# Side-chain swaps in a nanobody against nitrite reductase

The target is a nitrite reductase from Cytophagales, or possibly one domain of it.

Target sequence: MSKKYTLGANREGAINLLPDGIIKLVQVGSTKVCLVRMAEAVYAFQHLCPHQAASLYEGKVNGMGQVICPLHHYRFDMKTGDVMSGTCPDLKTFPAKLTEEGIVIYI

Starting nanobody: QVQLQESGGGLVQAGGSLRLSCKASGILSRFDIVTWYRQAPGKERELVALIKSDGYTKTVDSVKGRFTISRDNVQNTVYLEMNNLKPEDTAVYYCNAGAYYSGADYWGQGTQVTVSS

Structure prediction before any mutation:
Amino acid sequence: MSKKYTLGANREGAINLLPDGIIKLVQVGSTKVCLVRMAEAVYAFQHLCPHQAASLYEGKVNGMGQVICPLHHYRFDMKTGDVMSGTCPDLKTFPAKLTEEGIVIYI
Amino acid sequence: QVQLQESGGGLVQAGGSLRLSCKASGILSRFDIVTWYRQAPGKERELVALIKSDGYTKTVDSVKGRFTISRDNVQNTVYLEMNNLKPEDTAVYYCNAGAYYSGADYWGQGTQVTVSS
């Protein structure tokens, strides 16, 4: 059963909180979540890389909507969680979107 | 297109210091993270240090307390200050940044650091 969380006070505050292409690490309830905004899209995913638990907050994102782990450069689709390179479990993602009330996340 | 250019390597005696620079050909603030890696002969490339656009930094345990990473968005340059250098720090040092538009990793050509005993 997922819960709804809202970050930021409104749309403008959420955009300021989450600059384009920057990975932020936030506490959402009891879970640490990485957040990335690319234009109007918001992606939320697990903090630690499924391969060997490197922090994805210390990783990179690219223009293809993938997050890249800093340790072994595994790539994961931020929307689906699919592993795009390497052999490891898929990345856990959470539904997230940018709204007039802020960033909405379901965990 | 963004190009990265490392400089500041060289030969130094153990206990000495070097300052590496990674200069970007574009606006550095468009990169969230810049990372230094190193590769010694016969070894895999390893992470050394990283710095994020918000000022967060990390150095790996093997260089903790000896290396400091910093970022100057005005000069579009990231620095790696290396103090108390040891022979095991001998490697080619590379800087890396992810280009937002291309999806490719950008790497510099590398700069050699050689620490003699």

The target's site includes helical Tyr57 and Glu58, strand residues Met38, Lys60 to Asn62, Ile68 and His73, and loop residues Asp20 to Ile23, Gly59, Gly63, Met64 and Pro70. Numbering is sequential along each chain, rather than by an antibody scheme.

Every structure and outcome here is computed, with nothing measured in a laboratory. Each variant is built from and compared with the reference, the best design so far. Swaps are always in the binder.

## 1. Ile33→Ala

In CDR1, Ile33 rests against target Glu58 and Lys60. Does the Ile33→Ala variant outperform the reference?

Prediction: Yes, by a large margin. Alanine only grazes target Glu58, Gly59 and Lys60. The branched isoleucine probably crowds this polar stretch, so trimming it may let the binder settle better. This variant becomes the reference.

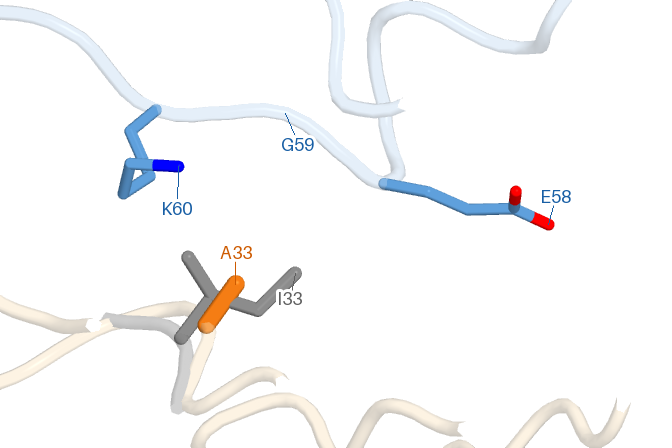
Ile33→Ala beside target Glu58, Gly59 and Lys60, with the old side chain gray, the new one orange and target residues blue. In every panel, a dashed line is a polar contact in that particular model; a bond that most other predictions lack is treated as absent in the text.

## 2. Lys58→Arg

In CDR2, Lys58 lies against target Glu58 and forms a salt bridge with it. How would Lys58→Arg change the interaction?

Prediction: It likely wouldn't. Arginine keeps both the packing and the salt bridge, suggesting that either long, positive side chain serves. The reference keeps lysine.

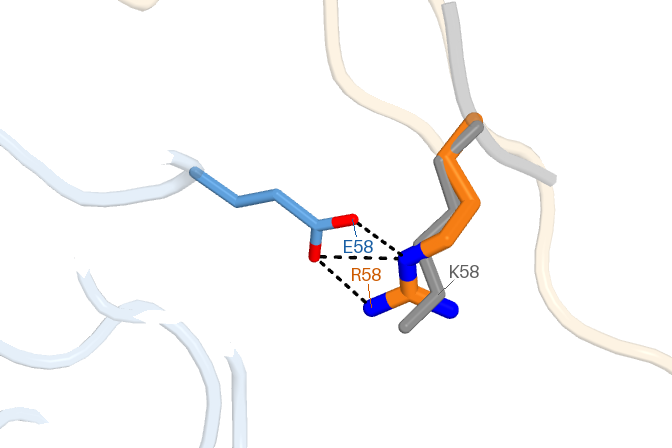
Lys58→Arg with target Glu58.

## 3. Tyr100→Lys

The ring of CDR3 Tyr100 covers target Asp20 and Gly21. Is the binder worse or better after Tyr100→Lys?

Prediction: It binds worse. Lysine touches the same residues and adds a hydrogen bond to the backbone of target Asp20. A flexible chain probably covers this loop less well than a flat ring, even with that bond. Tyrosine stays.

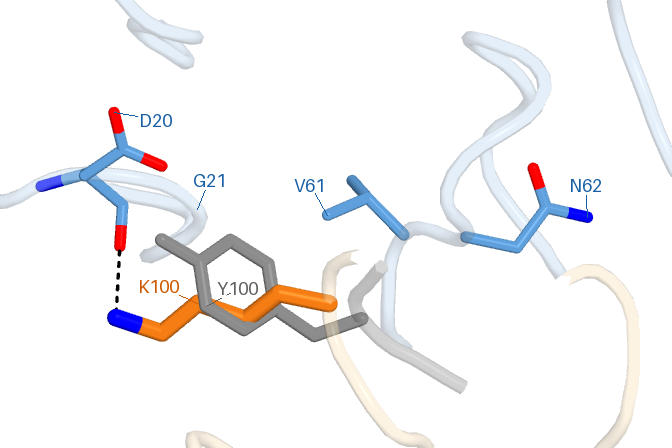
Tyr100→Lys with target Asp20, Gly21, Val61 and Asn62.

## 4. Tyr56→Gly

In CDR2, Tyr56 leans on target Tyr57 and Glu58 and hydrogen-bonds to the latter. Is Tyr56→Gly favourable or unfavourable?

Prediction: Strongly unfavourable, and the binder can no longer be placed reliably. Glycine supplies neither ring nor hydroxyl, which probably removes an anchor on the target's helix. The swap is dropped.

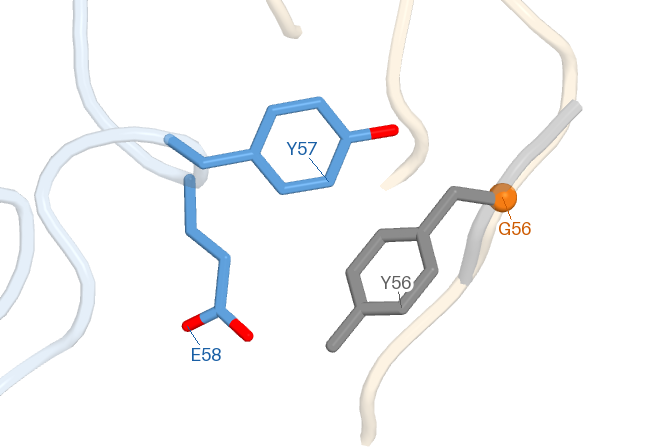
Tyr56→Gly overlaid on the earlier pose, with target Tyr57 and Glu58.

## 5. Asp32→Phe/Leu50→His/Asn96→Thr/Tyr100→Arg

CDR1 Asp32 touches target Ile22 and hydrogen-bonds to the backbone of Ile23. CDR2 Leu50 meets target Glu58. In CDR3, Asn96 hydrogen-bonds to target Lys60, and Tyr100 covers target Asp20 and Gly21. Do these swaps help or harm?

Prediction: They harm binding greatly, leaving no trustworthy pose. Phenylalanine cannot make aspartate's side-chain hydrogen bond, and arginine may share lysine's shortcoming at position 100, but no single swap can be blamed. None is kept.

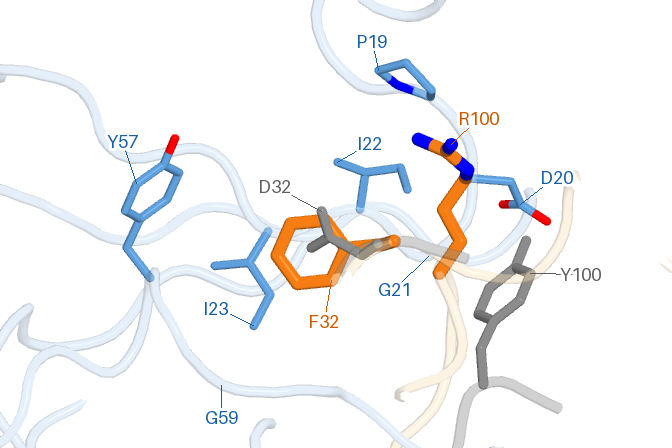
Tyr100→Arg/Asp32→Phe overlaid on the earlier pose, with target Pro19 to Ile23, Tyr57 and Gly59.

## 6. Leu50→Asn/Ser53→Ile/Asp54→Met/Tyr56→Leu

All lie in CDR2. Leu50 meets target Glu58, Ser53 brushes target Ile22, Asp54 hydrogen-bonds to target Tyr57, and Tyr56 holds target Tyr57 and Glu58. Does this set compromise recognition or improve it?

Prediction: Recognition is severely compromised, and the binder's position becomes uncertain. Methionine and leucine lack the hydrogen-bonding groups of Asp54 and Tyr56, a plausible cause that this combination cannot isolate. The reference stands.

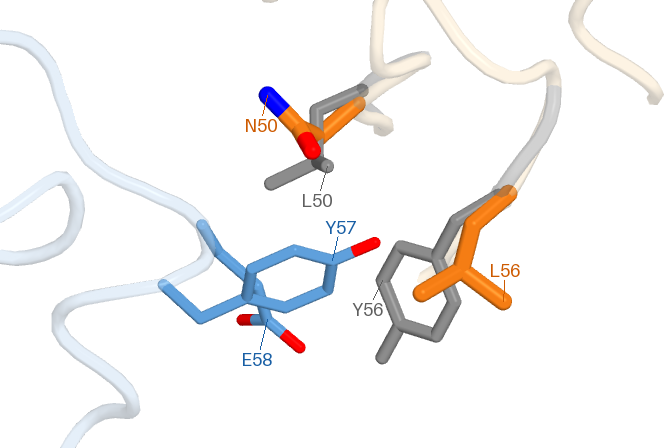
Leu50→Asn/Tyr56→Leu overlaid on the earlier pose, with target Tyr57 and Glu58.

## 7. Tyr100→Phe

This swap removes the hydroxyl from the CDR3 ring lying over target Asp20 and Gly21. Does Tyr100→Phe outperform the reference?

Prediction: No, they perform alike. Phenylalanine covers the same residues. Together with the lysine variant, this suggests that the ring matters and the hydroxyl is dispensable. Tyrosine stays.

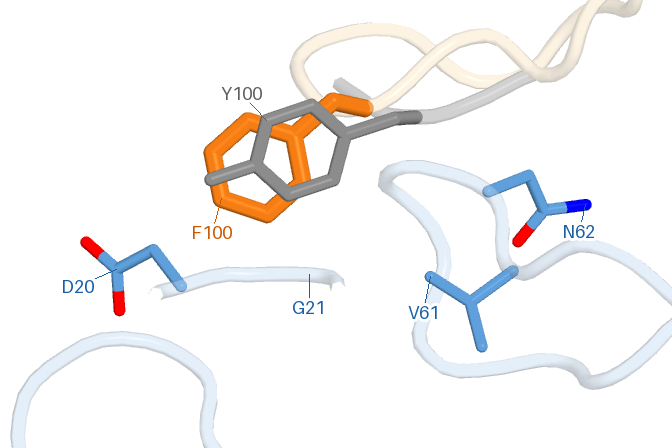
Tyr100→Phe with target Asp20, Gly21, Val61 and Asn62.

## 8. Gly103→Pro

In CDR3, Gly103 skims target Asn62, Gly63 and Met64. How would Gly103→Pro change the interaction?

Prediction: It would strengthen it. Proline sits against target Met64, and binder Asp105 gains a hydrogen bond to target His73. The nonpolar ring suits methionine and may also stiffen CDR3 in a useful shape. This variant becomes the reference.

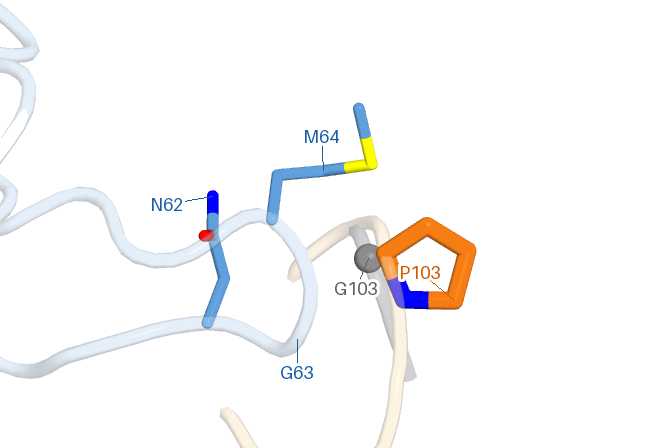
Gly103→Pro with target Asn62, Gly63 and Met64.

## 9. Gly98→Leu

In CDR3, Gly98 makes only glancing contact with target Lys60. Is the binder worse or better after Gly98→Leu?

Prediction: It binds about the same. Leucine lies along target Lys60, Val61 and Asn62, while binder Ala33 gains packing and binder Thr35 a hydrogen bond with that lysine. However, binder Tyr100 leaves target Met38, and binder Asp105 loses its bond to target His73. Gains and losses appear to cancel, and the reference is unchanged.

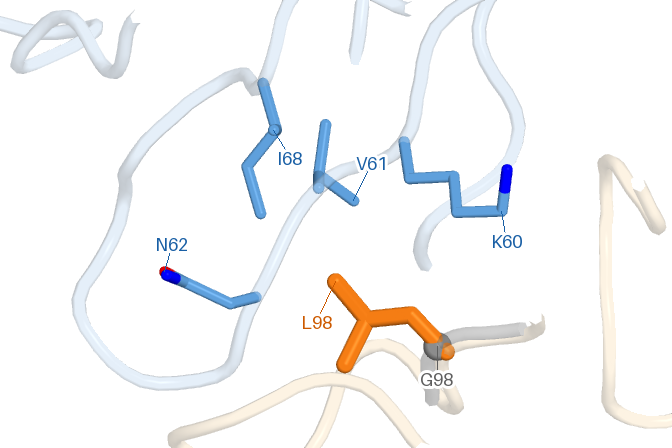
Gly98→Leu with target Lys60, Val61, Asn62 and Ile68.

## 10. Tyr100→Asp

In the current reference, Tyr100 covers target Asp20, Gly21 and Met38 and shares a backbone hydrogen bond with target Gly63. Is Tyr100→Asp favourable or unfavourable?

Prediction: Unfavourable. Aspartate only brushes target Asn62 and Ile68. Binder Ser102, Pro103 and Asp105 lose their respective holds on target Gly63, Met64 and His73, though binder Thr35 and Asn96 gain contact with target Lys60. Losing the ring, and possibly repulsion from target Asp20, seems to unseat CDR3. Tyrosine stays.

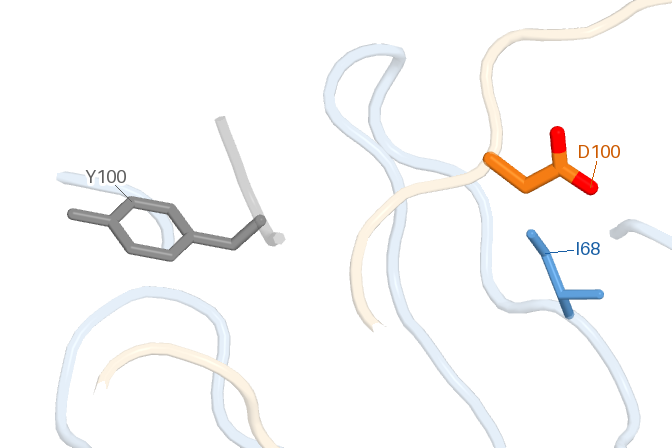
Tyr100→Asp with target Ile68, the old binder overlaid on the new pose.

## 11. Asp54→Ile/Tyr56→Trp/Lys58→Asn/Ala99→Ser

Binder Asp54, Tyr56 and Lys58 hold target Tyr57 and Glu58 through hydrogen bonds, packing and a salt bridge. CDR3 Ala99 grazes target Val61, Asn62 and Gly63. Do these swaps help or harm?

Prediction: They do great harm, and no dependable complex emerges. Removing the charge at 58 along with the hydrogen-bonding oxygens at 54 and 56 probably loosens the grip on the helix. Tryptophan's own effect cannot be separated out. The set is dropped.

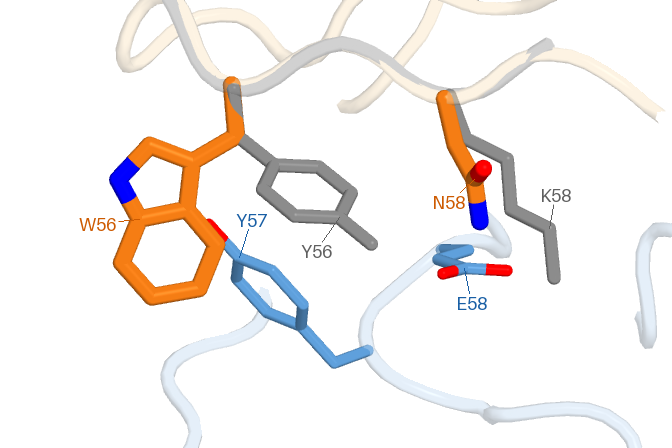
Tyr56→Trp/Lys58→Asn overlaid on the earlier pose, with target Tyr57 and Glu58.

## 12. Asp32→Leu/Ala33→Leu/Tyr56→Ser/Ser102→Asp

Binder Asp32 engages target Ile22 and Ile23, Ala33 skims target Glu58 to Lys60, and Tyr56 holds the target's helix. CDR3 Ser102 bonds backbone to backbone with target Gly63. Does this set compromise recognition or improve it?

Prediction: Recognition is badly compromised, with no reliable placement. Renewed bulk at 33, a missing ring at 56 and the lost carboxylate at 32 could each contribute. None of the swaps carries forward.

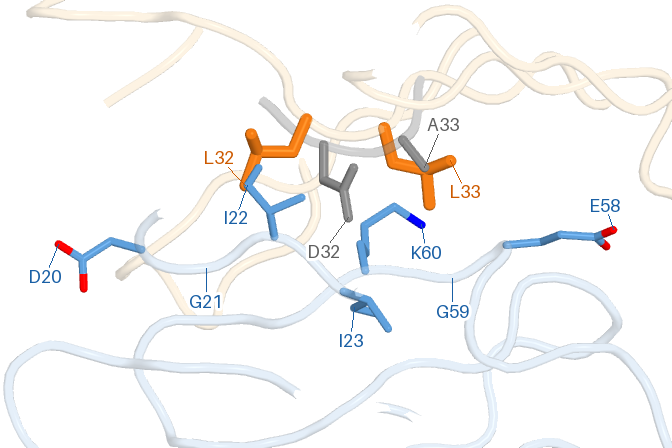
Asp32→Leu/Ala33→Leu overlaid on the earlier pose, with target Asp20 to Ile23 and Glu58 to Lys60.

## 13. Leu50→Ser

In CDR2, Leu50 presses against target Glu58. Does Leu50→Ser outperform the reference?

Prediction: No, it underperforms. Serine hardly reaches the glutamate, and binder Lys58 loses its salt bridge to it. Binder Tyr100 and Asp105 also let go of target Met38 and His73. New contacts, from binder Ala33 and Thr35 to target Lys60 and from binder Leu47 to target Pro70, do not appear to compensate. Leucine may brace the glutamate for pairing, and it stays.

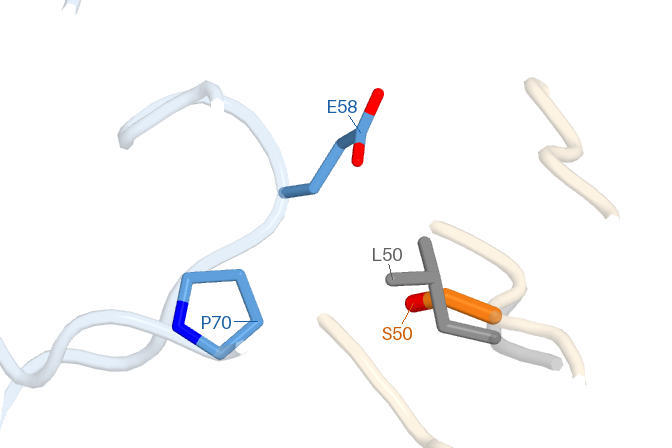
Leu50→Ser with target Glu58 and Pro70.

## 14. Phe31→Ile/Gly98→Leu/Tyr101→Trp/Asp105→Glu

CDR1 Phe31 has no consistent target contact. In CDR3, Gly98 and Tyr101 graze target Lys60 and Gly63 respectively, while Asp105 touches target Ile68 and hydrogen-bonds to His73. How would these swaps change the interaction?

Prediction: They would strengthen it. Leu98 lines target Lys60, Val61 and Asn62, and binder Ala33 and Thr35 engage that lysine. Glu105 keeps aspartate's contacts, while Ile31 and Trp101 add no new ones. Leu98 alone looks neutral and costs the bond to target His73, so the longer glutamate may let both contacts coexist, though no variant isolates this. The whole set enters the reference.

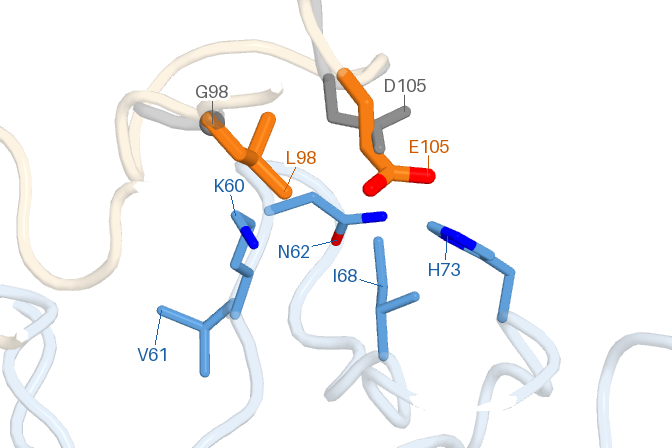
Asp105→Glu/Gly98→Leu with target Lys60, Val61, Asn62, Ile68 and His73.

## 15. Leu98→Phe

Binder Leu98 now lies along target Lys60, Val61 and Asn62. Is the binder worse or better after Leu98→Phe?

Prediction: It binds worse. The ring trades target Val61 for Ile68. Binder Glu105 loses contact with that isoleucine, and framework Tyr37 loses its hydrogen bond to target His73. Phenylalanine seems too bulky to fit without disturbing its neighbours, so leucine stays.

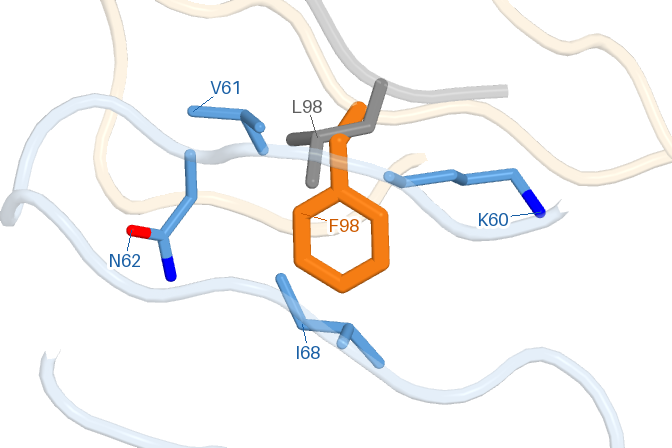
Leu98→Phe with target Lys60, Val61, Asn62 and Ile68.

## 16. Tyr56→Asp

Binder Tyr56 still rests on target Tyr57 and Glu58, hydrogen-bonding to the glutamate. Is Tyr56→Asp favourable or unfavourable?

Prediction: Strongly unfavourable, with no credible pose. As with glycine, losing the ring and hydroxyl is the likely cause, and a negative charge near target Glu58 may add repulsion. Tyrosine stays.

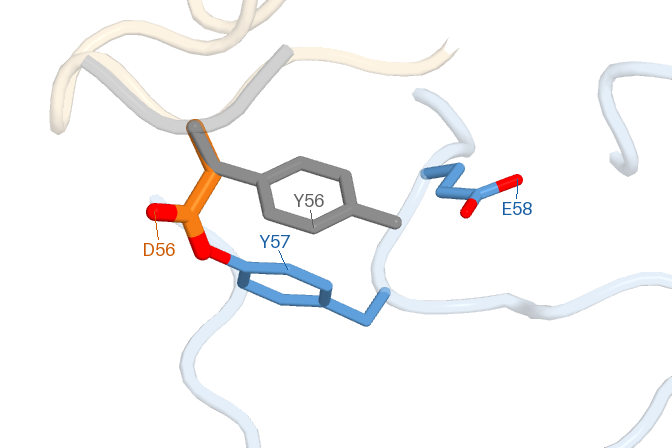
Tyr56→Asp overlaid on the earlier pose, with target Tyr57 and Glu58.

## 17. Asp32→Thr/Asp54→Asn/Leu98→His/Tyr100→Lys

Binder Asp32 and Asp54 hydrogen-bond to the target's Ile23 backbone and Tyr57 respectively. Leu98 lines target Lys60 to Asn62, and Tyr100 contacts target Asp20, Gly21, Met38 and Gly63. Do these swaps help or harm?

Prediction: They harm binding severely, and the pose is unresolved. Lys100 is unfavourable alone in an earlier background, and histidine may crowd position 98, but each swap's share is unknown. The reference stands.

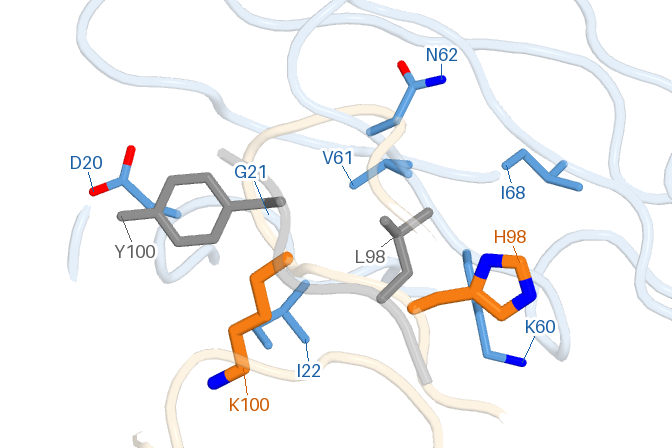
Tyr100→Lys/Leu98→His overlaid on the earlier pose, with target Asp20 to Ile22, Lys60 to Asn62 and Ile68.

## 18. Ser102→Tyr

In CDR3, Ser102 shares a backbone hydrogen bond with target Gly63. Does Ser102→Tyr compromise recognition or improve it?

Prediction: Recognition is essentially unaffected. The bond survives, probably because it needs no particular side chain. Binder Pro103 gains a backbone hydrogen bond to target Asn62, while binder Tyr100 loses contact with target Met38. Serine stays.

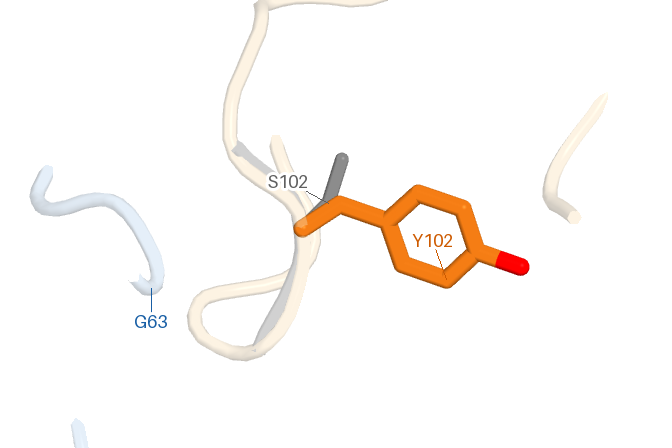
Ser102→Tyr with target Gly63.

## The best design

Variant 14 is the best overall, carrying Phe31→Ile/Ile33→Ala/Gly98→Leu/Tyr101→Trp/Gly103→Pro/Asp105→Glu. It is predicted to bind far better than the start, with a confidently modelled interface.

Final sequence: QVQLQESGGGLVQAGGSLRLSCKASGILSRIDAVTWYRQAPGKERELVALIKSDGYTKTVDSVKGRFTISRDNVQNTVYLEMNNLKPEDTAVYYCNALAYWSPAEYWGQGTQVTVSS

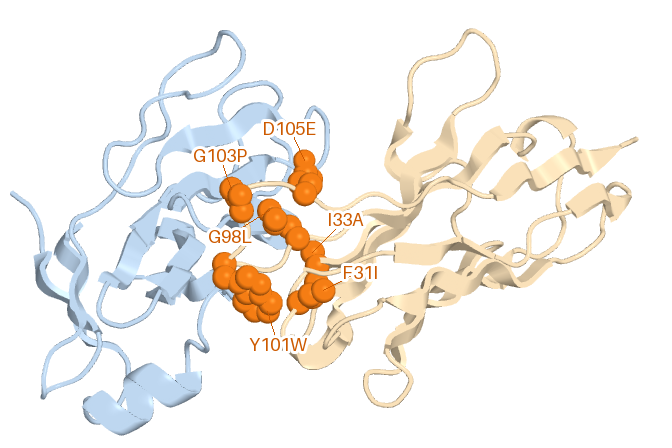
The final complex, with the target pale blue, the binder pale orange and side chains that differ from the start as orange spheres.

## What this target wants from a binder

At the target's Tyr57 and Glu58, the predictions favour tyrosine at binder position 56, leucine at 50 and lysine or arginine at 58. Binder Lys52 and Asp54 add hydrogen bonds here, and Asp32 bonds to the target's Ile23 backbone, though none is tested alone.

Around target Lys60, they favour a small residue at binder position 33, with Thr35 and Asn96 supplying hydrogen bonds. In CDR3 they favour an aromatic ring at 100, over target Asp20 and Gly21, and proline at 103, against target Met64. Leu98 and Glu105 belong to a favourable combination, with the glutamate joining framework Tyr37 and Trp107 at target His73. Position 102 works through its backbone and accepts serine or tyrosine.

The predictions argue most strongly against glycine or aspartate at binder position 56 and isoleucine at 33. They also disfavour serine at 50, phenylalanine at 98, lysine or aspartate at 100, and replacing several hydrogen-bonding residues at once.